Nanobody design against the Clostridium flagellar chaperone FliS

The target was FliS from Clostridium, a chaperone that escorts flagellin before its export. The site was a helical surface with basic side chains on one side, acidic ones on the other and a hydrophobic patch between them. All structures and binding changes described here came from computational modelling of the interface, and none was measured.

Target sequence: MYNANAHNIYKNNSINCASREQLLLMLVDGAVKFAKRGKLGIEENNIKMAHESLVRVQDIFSELMATLDRNAGEWTNDLFELYRFINETAAQANLKKDITKANELIDLVSGIRDMWYEAYAISKKQAL

Starting nanobody sequence: EVQLVESGGGLVQAGGSLRLSCVASGIILGNDLTAWYRQPPGNERDWVATIEDDSTSYADSVKGRFTVSRDNAKNTLYLQMNSLEPEDTATYYCWDMDNDIWGQGTLVTVSS

A model of the two together, with the target as the first chain:
């Protein structure tokens, strides 16, 4: 759904009114949702729900790392390392079924979402 | 304005029943993952029950006594609480995960 389908959606005219930035926002919104869903899975002792949700987060951040334009400036190197750290945090939350790690993950992923929403808001003001 | 408003809390004797309501406005609950949490006095907020689509799940401490349900025509989440125990005393909150919205809570006090 999130990695291959998100990539295919970018190539598919059925979503052509969404800009590349809007599609990125959809991905990071999904990551926050799956991180929270993963934490709930741990709380419920629903191993399948926890695993599937946290793998979704890992896959989203792997895709973000793979598609990040590293030529857009030195800040992209820092962002890449932050994405890697988030991916590792999701893996640790999943491996240990650790609510503390899940909370840390939610904070980190929410920060990424907020950053991209702010960047999008700035780009829309400049276009007006 | 988007909000969730809990109601139906109050004082009840052990063994009694209460039904909590959580009315959503500004959003449509639909098939969202929605859940009940509770915060006993002086403690952290604990998960109680979840409903997503037709699937429900419950914390071990309430299993068999509590039932979560949703009425989409009224845009309302419910928690039926039976066989209440003093340990069920808490402020009960509803949560919509899809919109990340919490209600303000409704206090349930179960007396001996």

Residues are numbered sequentially along each chain, without an antibody numbering scheme. In the starting model, the nanobody's CDR3 lay against the basic side, where Trp95 rested on target Lys36, Met97 on Lys36 and Arg37, and Asp100 formed a salt bridge with Lys36. In CDR2, Glu52 paired with target Arg37, while Thr50 and Ser57 hydrogen-bonded to target Glu44. Leu33 of CDR1 covered target Leu40. From the framework, Tyr37 hydrogen-bonded to target Glu43, and Trp47 lay across Leu40, Glu43 and Glu44. Every replacement below was made in the nanobody, and each candidate was compared with the incumbent, the best design up to that point.

The first candidate combined Leu33Phe, Thr34Asn and Met97Glu, and was expected to be a much weaker binder. It could not be placed on FliS with confidence, so its new contacts were unknown. Leu33 had sat on target Leu40 and Met97 along Lys36 and Arg37, while Thr34 had made no consistent contact. A bulky ring and a new charge may have disturbed those nonpolar contacts. The starting design remained the incumbent.

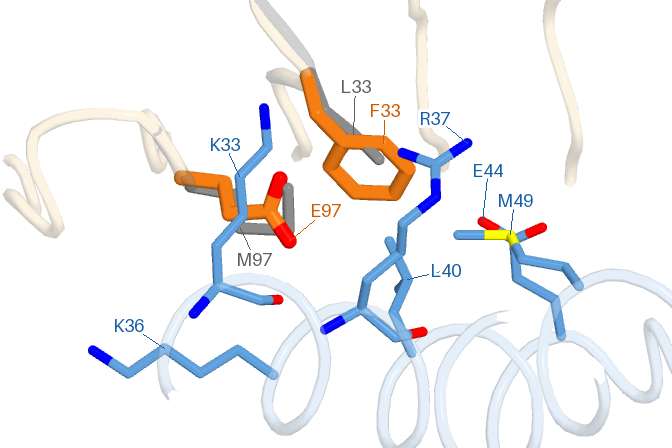
Met97Glu and Leu33Phe laid onto the incumbent's pose near target Lys36, Arg37 and Leu40, with old side chains gray, new ones orange and target residues blue. The close-ups each come from a single predicted structure, whose polar contacts are dashed; the text counts only contacts that most of the models share.

Ser57Leu, Asp98Tyr and Asp100Gln were together predicted to be very harmful, and were discarded. No reliable pose emerged, but leucine could not have kept the hydrogen bond from Ser57 to target Glu44, nor neutral glutamine the salt bridge from Asp100 to Lys36. Asp98 had only grazed target Lys33. Removing acids from a loop facing lysines was a plausible part of the cost.

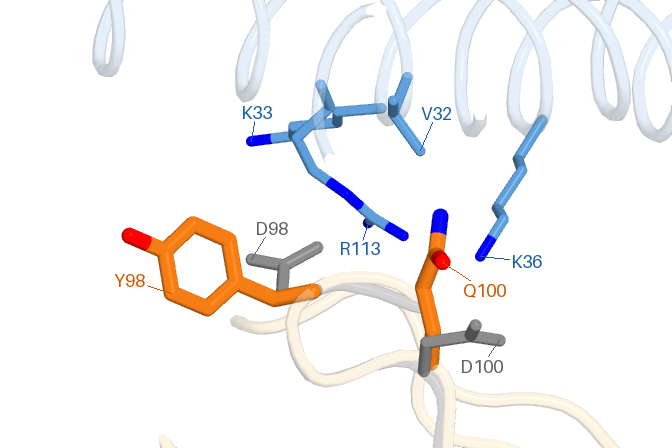
Asp100Gln and Asp98Tyr superimposed on the incumbent's pose, with target Lys33, Lys36 and Arg113.

With Asp53Gly and Met97Leu, the next candidate was expected to be a much stronger binder, and it became the incumbent. Position 53 in CDR2 had no lasting target contact as either residue. Where Met97 had lain against target Lys36 and Arg37, Leu97 lay against Lys33 and Arg37, and the neighbouring Asp98 now formed a salt bridge with Lys33. Lysine and arginine have nonpolar stems, which a less flexible leucine may have covered at a smaller cost in mobility. Glycine could also have relaxed CDR2, so the gain belonged to the pair.

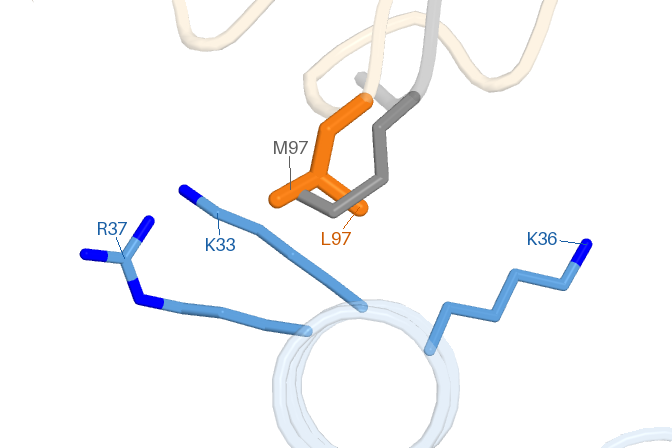
Met97Leu beside target Lys33, Lys36 and Arg37.

Leu33Trp with Ser57Arg was predicted to be strongly harmful, leaving the incumbent in place. The model found no trustworthy arrangement of the complex. Tryptophan may have been too large for the space Leu33 filled over target Leu40. Arginine complemented target Glu44 in charge, but was far longer than the serine that had hydrogen-bonded there.

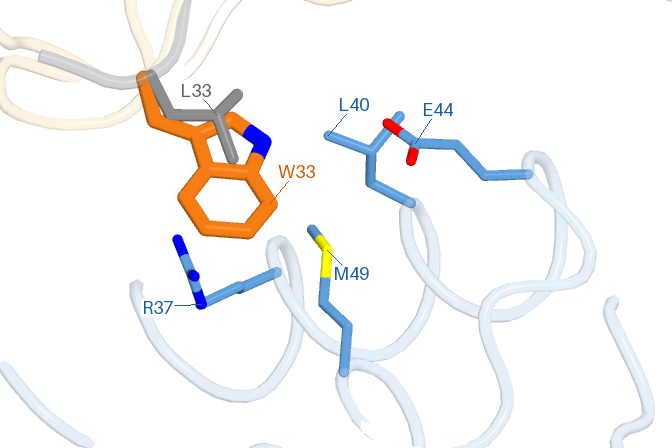
Leu33Trp overlaid on the incumbent's pose, among target Arg37, Leu40, Glu44 and Met49.

A candidate carrying Leu33Ile, Ser57Arg and Leu97Ile was expected to bind far more weakly and was set aside. Arg57 did form a salt bridge with target Glu44 in place of the serine's hydrogen bond. However, position 33 moved from target Leu40 to Arg37, position 97 moved from Lys33 and Arg37 to Leu40, and Asp98 lost its salt bridge to Lys33. Isoleucine branches closer to the backbone than leucine, and that difference in shape may have rearranged the packing enough to outweigh the new ion pair.

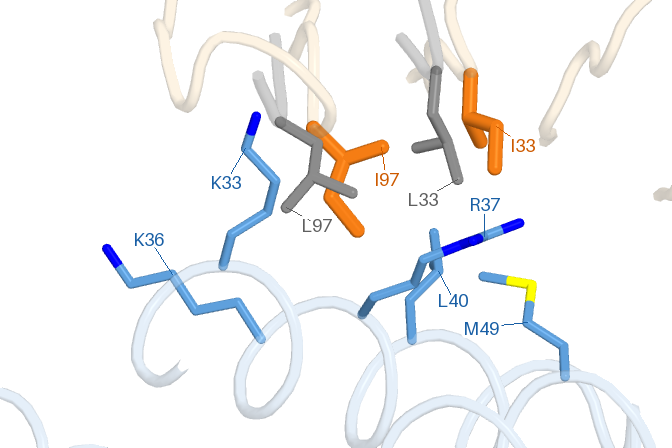
Leu97Ile and Leu33Ile with target Lys33, Arg37 and Leu40.

The combination of Leu33Ile, Asp98Ile and Asp100Asn was predicted to be very harmful and was not kept. Its pose was too uncertain to read. Besides reshaping the side chain over target Leu40, it removed the charges that had paired Asp98 with target Lys33 and Asp100 with Lys36. Asparagine has nearly the shape of aspartate, but cannot form a salt bridge.

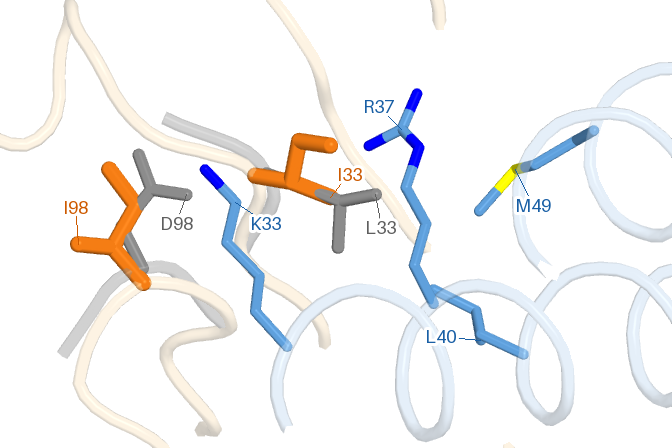
Leu33Ile and Asp98Ile placed on the incumbent's pose, near target Lys33, Arg37 and Leu40.

Asn31Asp, Thr34Leu and Asp100Glu were predicted to be helpful, and all were carried forward in a new incumbent. Neither CDR1 position engaged the target consistently, before or after. Asp100 had touched and paired with target Lys36, whereas Glu100 kept that salt bridge, reached Arg113 for another and leaned on Lys33. Leu97 shifted from target Lys33 to Lys36 while staying on Arg37, and Asp98 traded its salt bridge with Lys33 for a backbone hydrogen bond. The extra methylene of glutamate offered the most visible explanation, although the CDR1 replacements could have contributed indirectly.

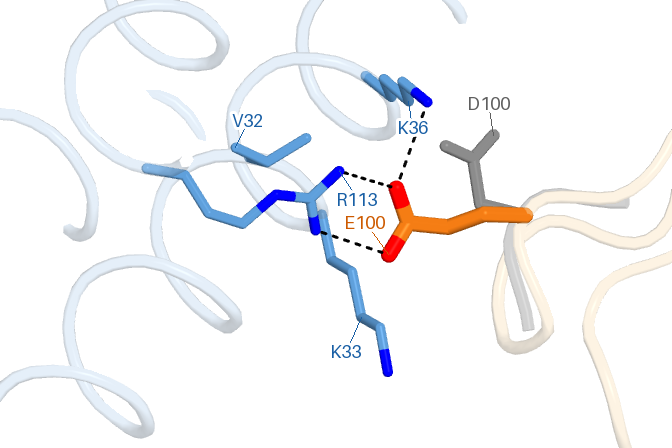
Asp100Glu with target Val32, Lys33, Lys36 and Arg113.

Leu33Asn, Leu97Met and Glu100Ser gave a candidate expected to be a far weaker binder, and the incumbent stood. No dependable pose was obtained. Asparagine put a polar group where leucine had met target Leu40, and serine had neither the charge nor the length to bridge Lys36 and Arg113. Methionine at 97 had been compatible with the starting pose, which made it a less likely cause of the lost placement.

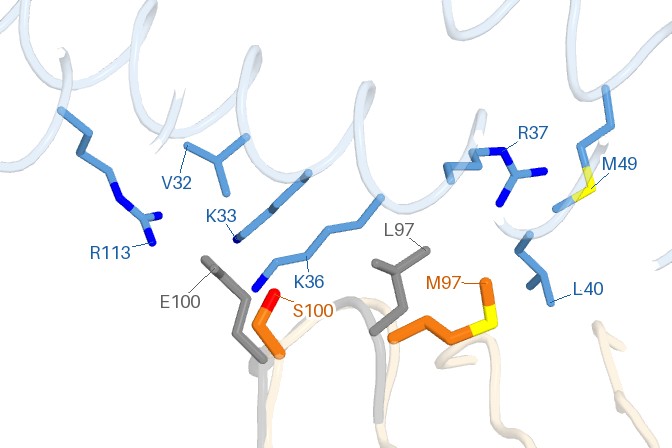
Leu97Met and Glu100Ser laid onto the incumbent's pose, with target Lys36, Arg37 and Arg113.

The pairing of Trp95Tyr and Asp98Thr was predicted to be highly harmful and was dropped. The nanobody's position on FliS became uncertain. Tyrosine offered a smaller ring than the tryptophan that had rested on target Lys36. Asp98 had held Lys33 through a backbone hydrogen bond, which threonine could in principle also make, so any cost there may have involved charge or loop shape.

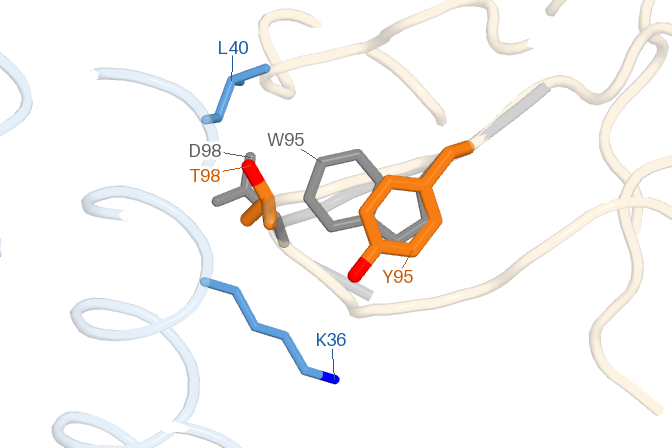
Trp95Tyr and Asp98Thr superimposed on the incumbent's pose, with target Lys36 and Leu40.

Leu97Glu with Glu100Asp was expected to make a much weaker binder, and was not adopted. Glu97 gave up leucine's packing on target Lys36 and Arg37, touching Lys33 and forming a salt bridge with Arg37. Meanwhile the nanobody's Glu52 lost its own bridge to that arginine, so the new acid seemed merely to displace an existing partner. Asp100 kept target Lys36 but no longer reached Arg113 or Lys33, and the backbone hydrogen bond of Asp98 disappeared.

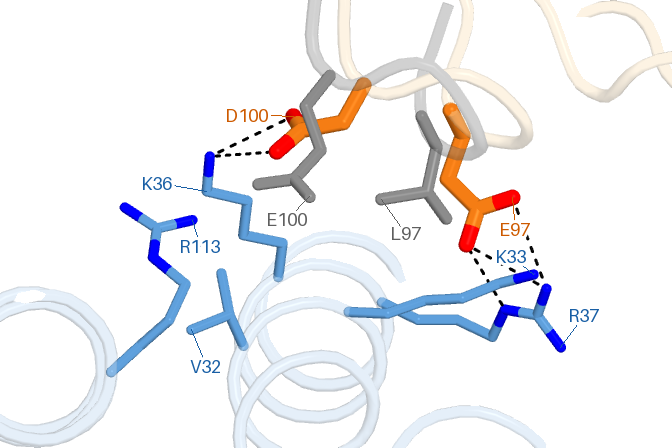
Glu100Asp and Leu97Glu beside target Lys33, Lys36, Arg37 and Arg113.

Gly53Asp, Ser57Asp and Glu100Asp were jointly predicted to be very harmful, and the incumbent was retained. Asp57 put a negative charge close to target Glu44, where serine had made a hydrogen bond, and probably repelled it. The shorter acid at 100 again held Lys36 without Arg113, and Asp98 lost its hydrogen bond to target Lys33. Position 53 still made no regular contact.

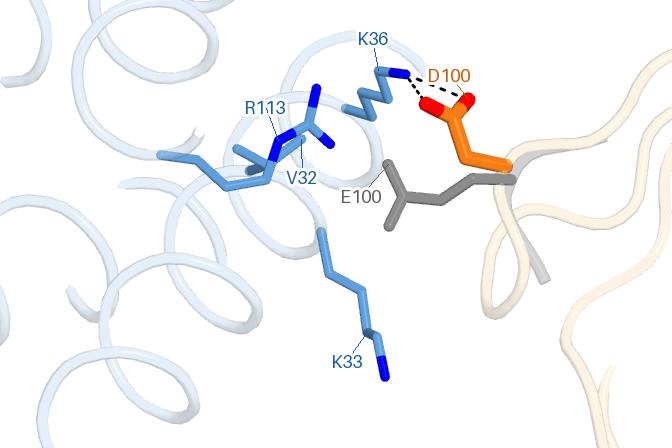
Glu100Asp shown with target Val32, Lys33, Lys36 and Arg113.

A candidate with Leu97Glu, Asp98Glu and Glu100Asp was expected to be a far weaker binder and went no further. Glu98 preserved the backbone hydrogen bond to target Lys33, Glu97 paired with Arg37, and Thr50 gained packing against Glu44. Even Glu52 kept its salt bridge, so its displacement could not be the whole explanation for the earlier result. What both Leu97Glu and Glu100Asp candidates shared was the loss of leucine's nonpolar cover and of the link to target Arg113.

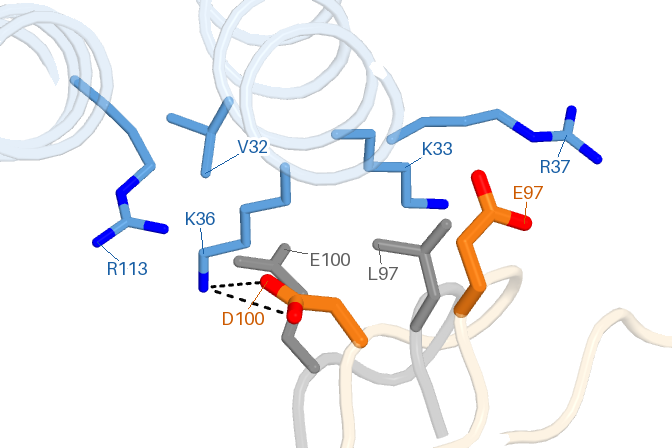
Glu100Asp and Leu97Glu near target Lys33, Lys36, Arg37 and Arg113.

Glu52Leu, Leu97Arg and Glu100Asp were predicted to be severely harmful, and none was kept. The complex could not be modelled convincingly. Leucine at 52 removed the acid paired with target Arg37, while arginine at 97 brought a positive charge to a position that had lain against Lys36 and Arg37. Both probably worsened the charge match, alongside the shortened acid at 100.

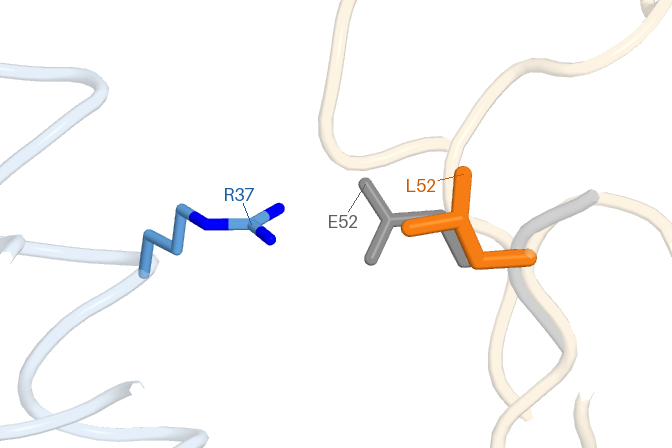
Glu52Leu overlaid on the incumbent's pose next to target Arg37.

With Leu33Val, Thr50Val and Glu100Lys, the nanobody was expected to be a much weaker binder, and the incumbent was unchanged. There was no reliable pose to inspect. Valine shortened the side chain over target Leu40 and, at 50, removed the hydroxyl suited to bonding with Glu44. Lysine at 100 reversed the charge facing target Lys36 and Arg113, probably turning attraction into repulsion.

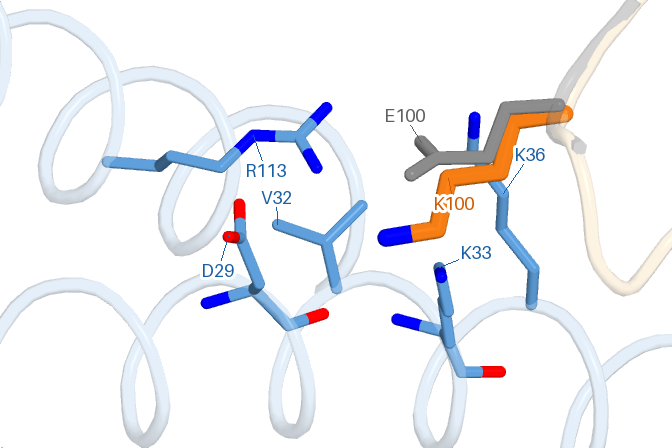
Glu100Lys placed on the incumbent's pose, among target Asp29, Lys33, Lys36 and Arg113.

Glu52Gly and Asp98Met were predicted to be very harmful as a pair and were rejected. The placement again became unreliable. Glycine could not replace the salt bridge from Glu52 to target Arg37, and may also have loosened CDR2. Methionine removed another acid near the basic side, at the position whose backbone had bonded to target Lys33.

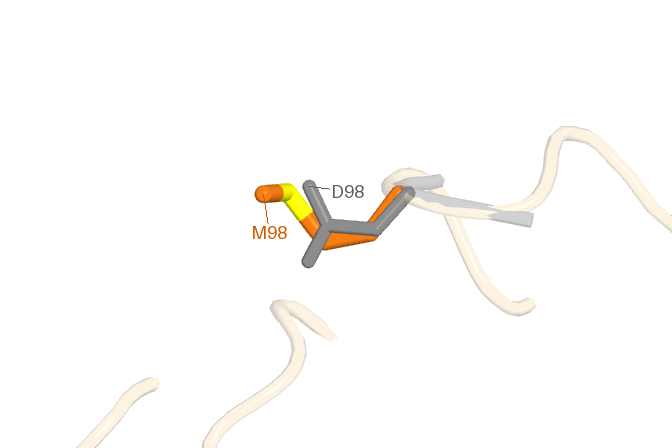
Asp98Met laid onto the incumbent's pose, with no target residue close enough to be drawn.

Thr50Ser, Ser57Lys and Leu97Ile produced a candidate expected to bind much more weakly, so the incumbent stayed. Ser50 kept the hydrogen bond to target Glu44, but Lys57 only lay against that glutamate, with neither a hydrogen bond nor a salt bridge. Ile97 held Lys36 and moved from Arg37 to Leu40, while the nanobody's Leu33 gained contact with target Arg37 and Met49. Asp98 and Glu100 both lost their hold on target Lys33. As with the earlier Leu97Ile, a drift toward Leu40 accompanied a loss at Lys33, suggesting that CDR3 sat less well.

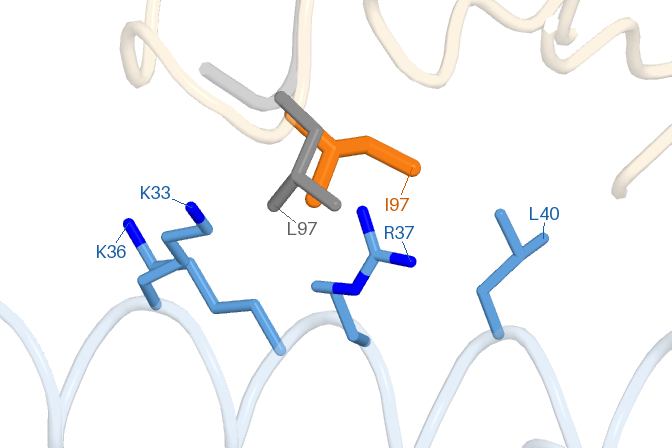
Leu97Ile with target Lys33, Lys36, Arg37 and Leu40.

The best design overall was the incumbent carrying Asn31Asp, Thr34Leu, Asp53Gly, Met97Leu and Asp100Glu. It was expected to be a much stronger binder than the starting nanobody, and its interface was modelled with confidence.

Final nanobody sequence: EVQLVESGGGLVQAGGSLRLSCVASGIILGDDLLAWYRQPPGNERDWVATIEGDSTSYADSVKGRFTVSRDNAKNTLYLQMNSLEPEDTATYYCWDLDNEIWGQGTLVTVSS

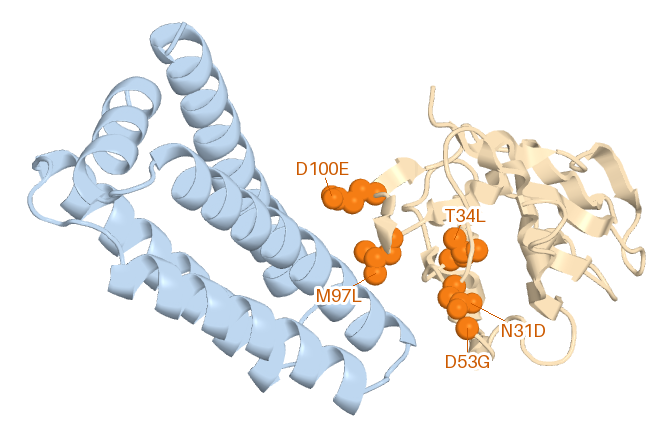
The whole final complex, with FliS pale blue, the nanobody pale orange and the side chains that differ from the start as orange spheres.

Because replacements were always made in groups, preferences at single positions remained inferences. On the basic side of FliS, the predictions favored acids with enough reach: Glu100 spanning target Lys36 and Arg113, Glu52 paired with Arg37, and Asp98 retained beside Lys33. They also favored nonpolar cover for the stems of target Lys36 and Arg37, supplied by Trp95 and Leu97. Over target Leu40 they favored Leu33, since every candidate with a larger, smaller, differently branched or polar residue there fared much worse. On the acidic side, they favored small hydroxyl side chains at 50 and 57 for target Glu44. Framework Tyr37 and Trp47 held their contacts around Glu43 but were never varied. The predictions argued against shortening, neutralizing or reversing the acid at 100, removing the acid at 52, putting a charge or isoleucine at 97, and placing a long or charged side chain at 57, even where it made a new salt bridge.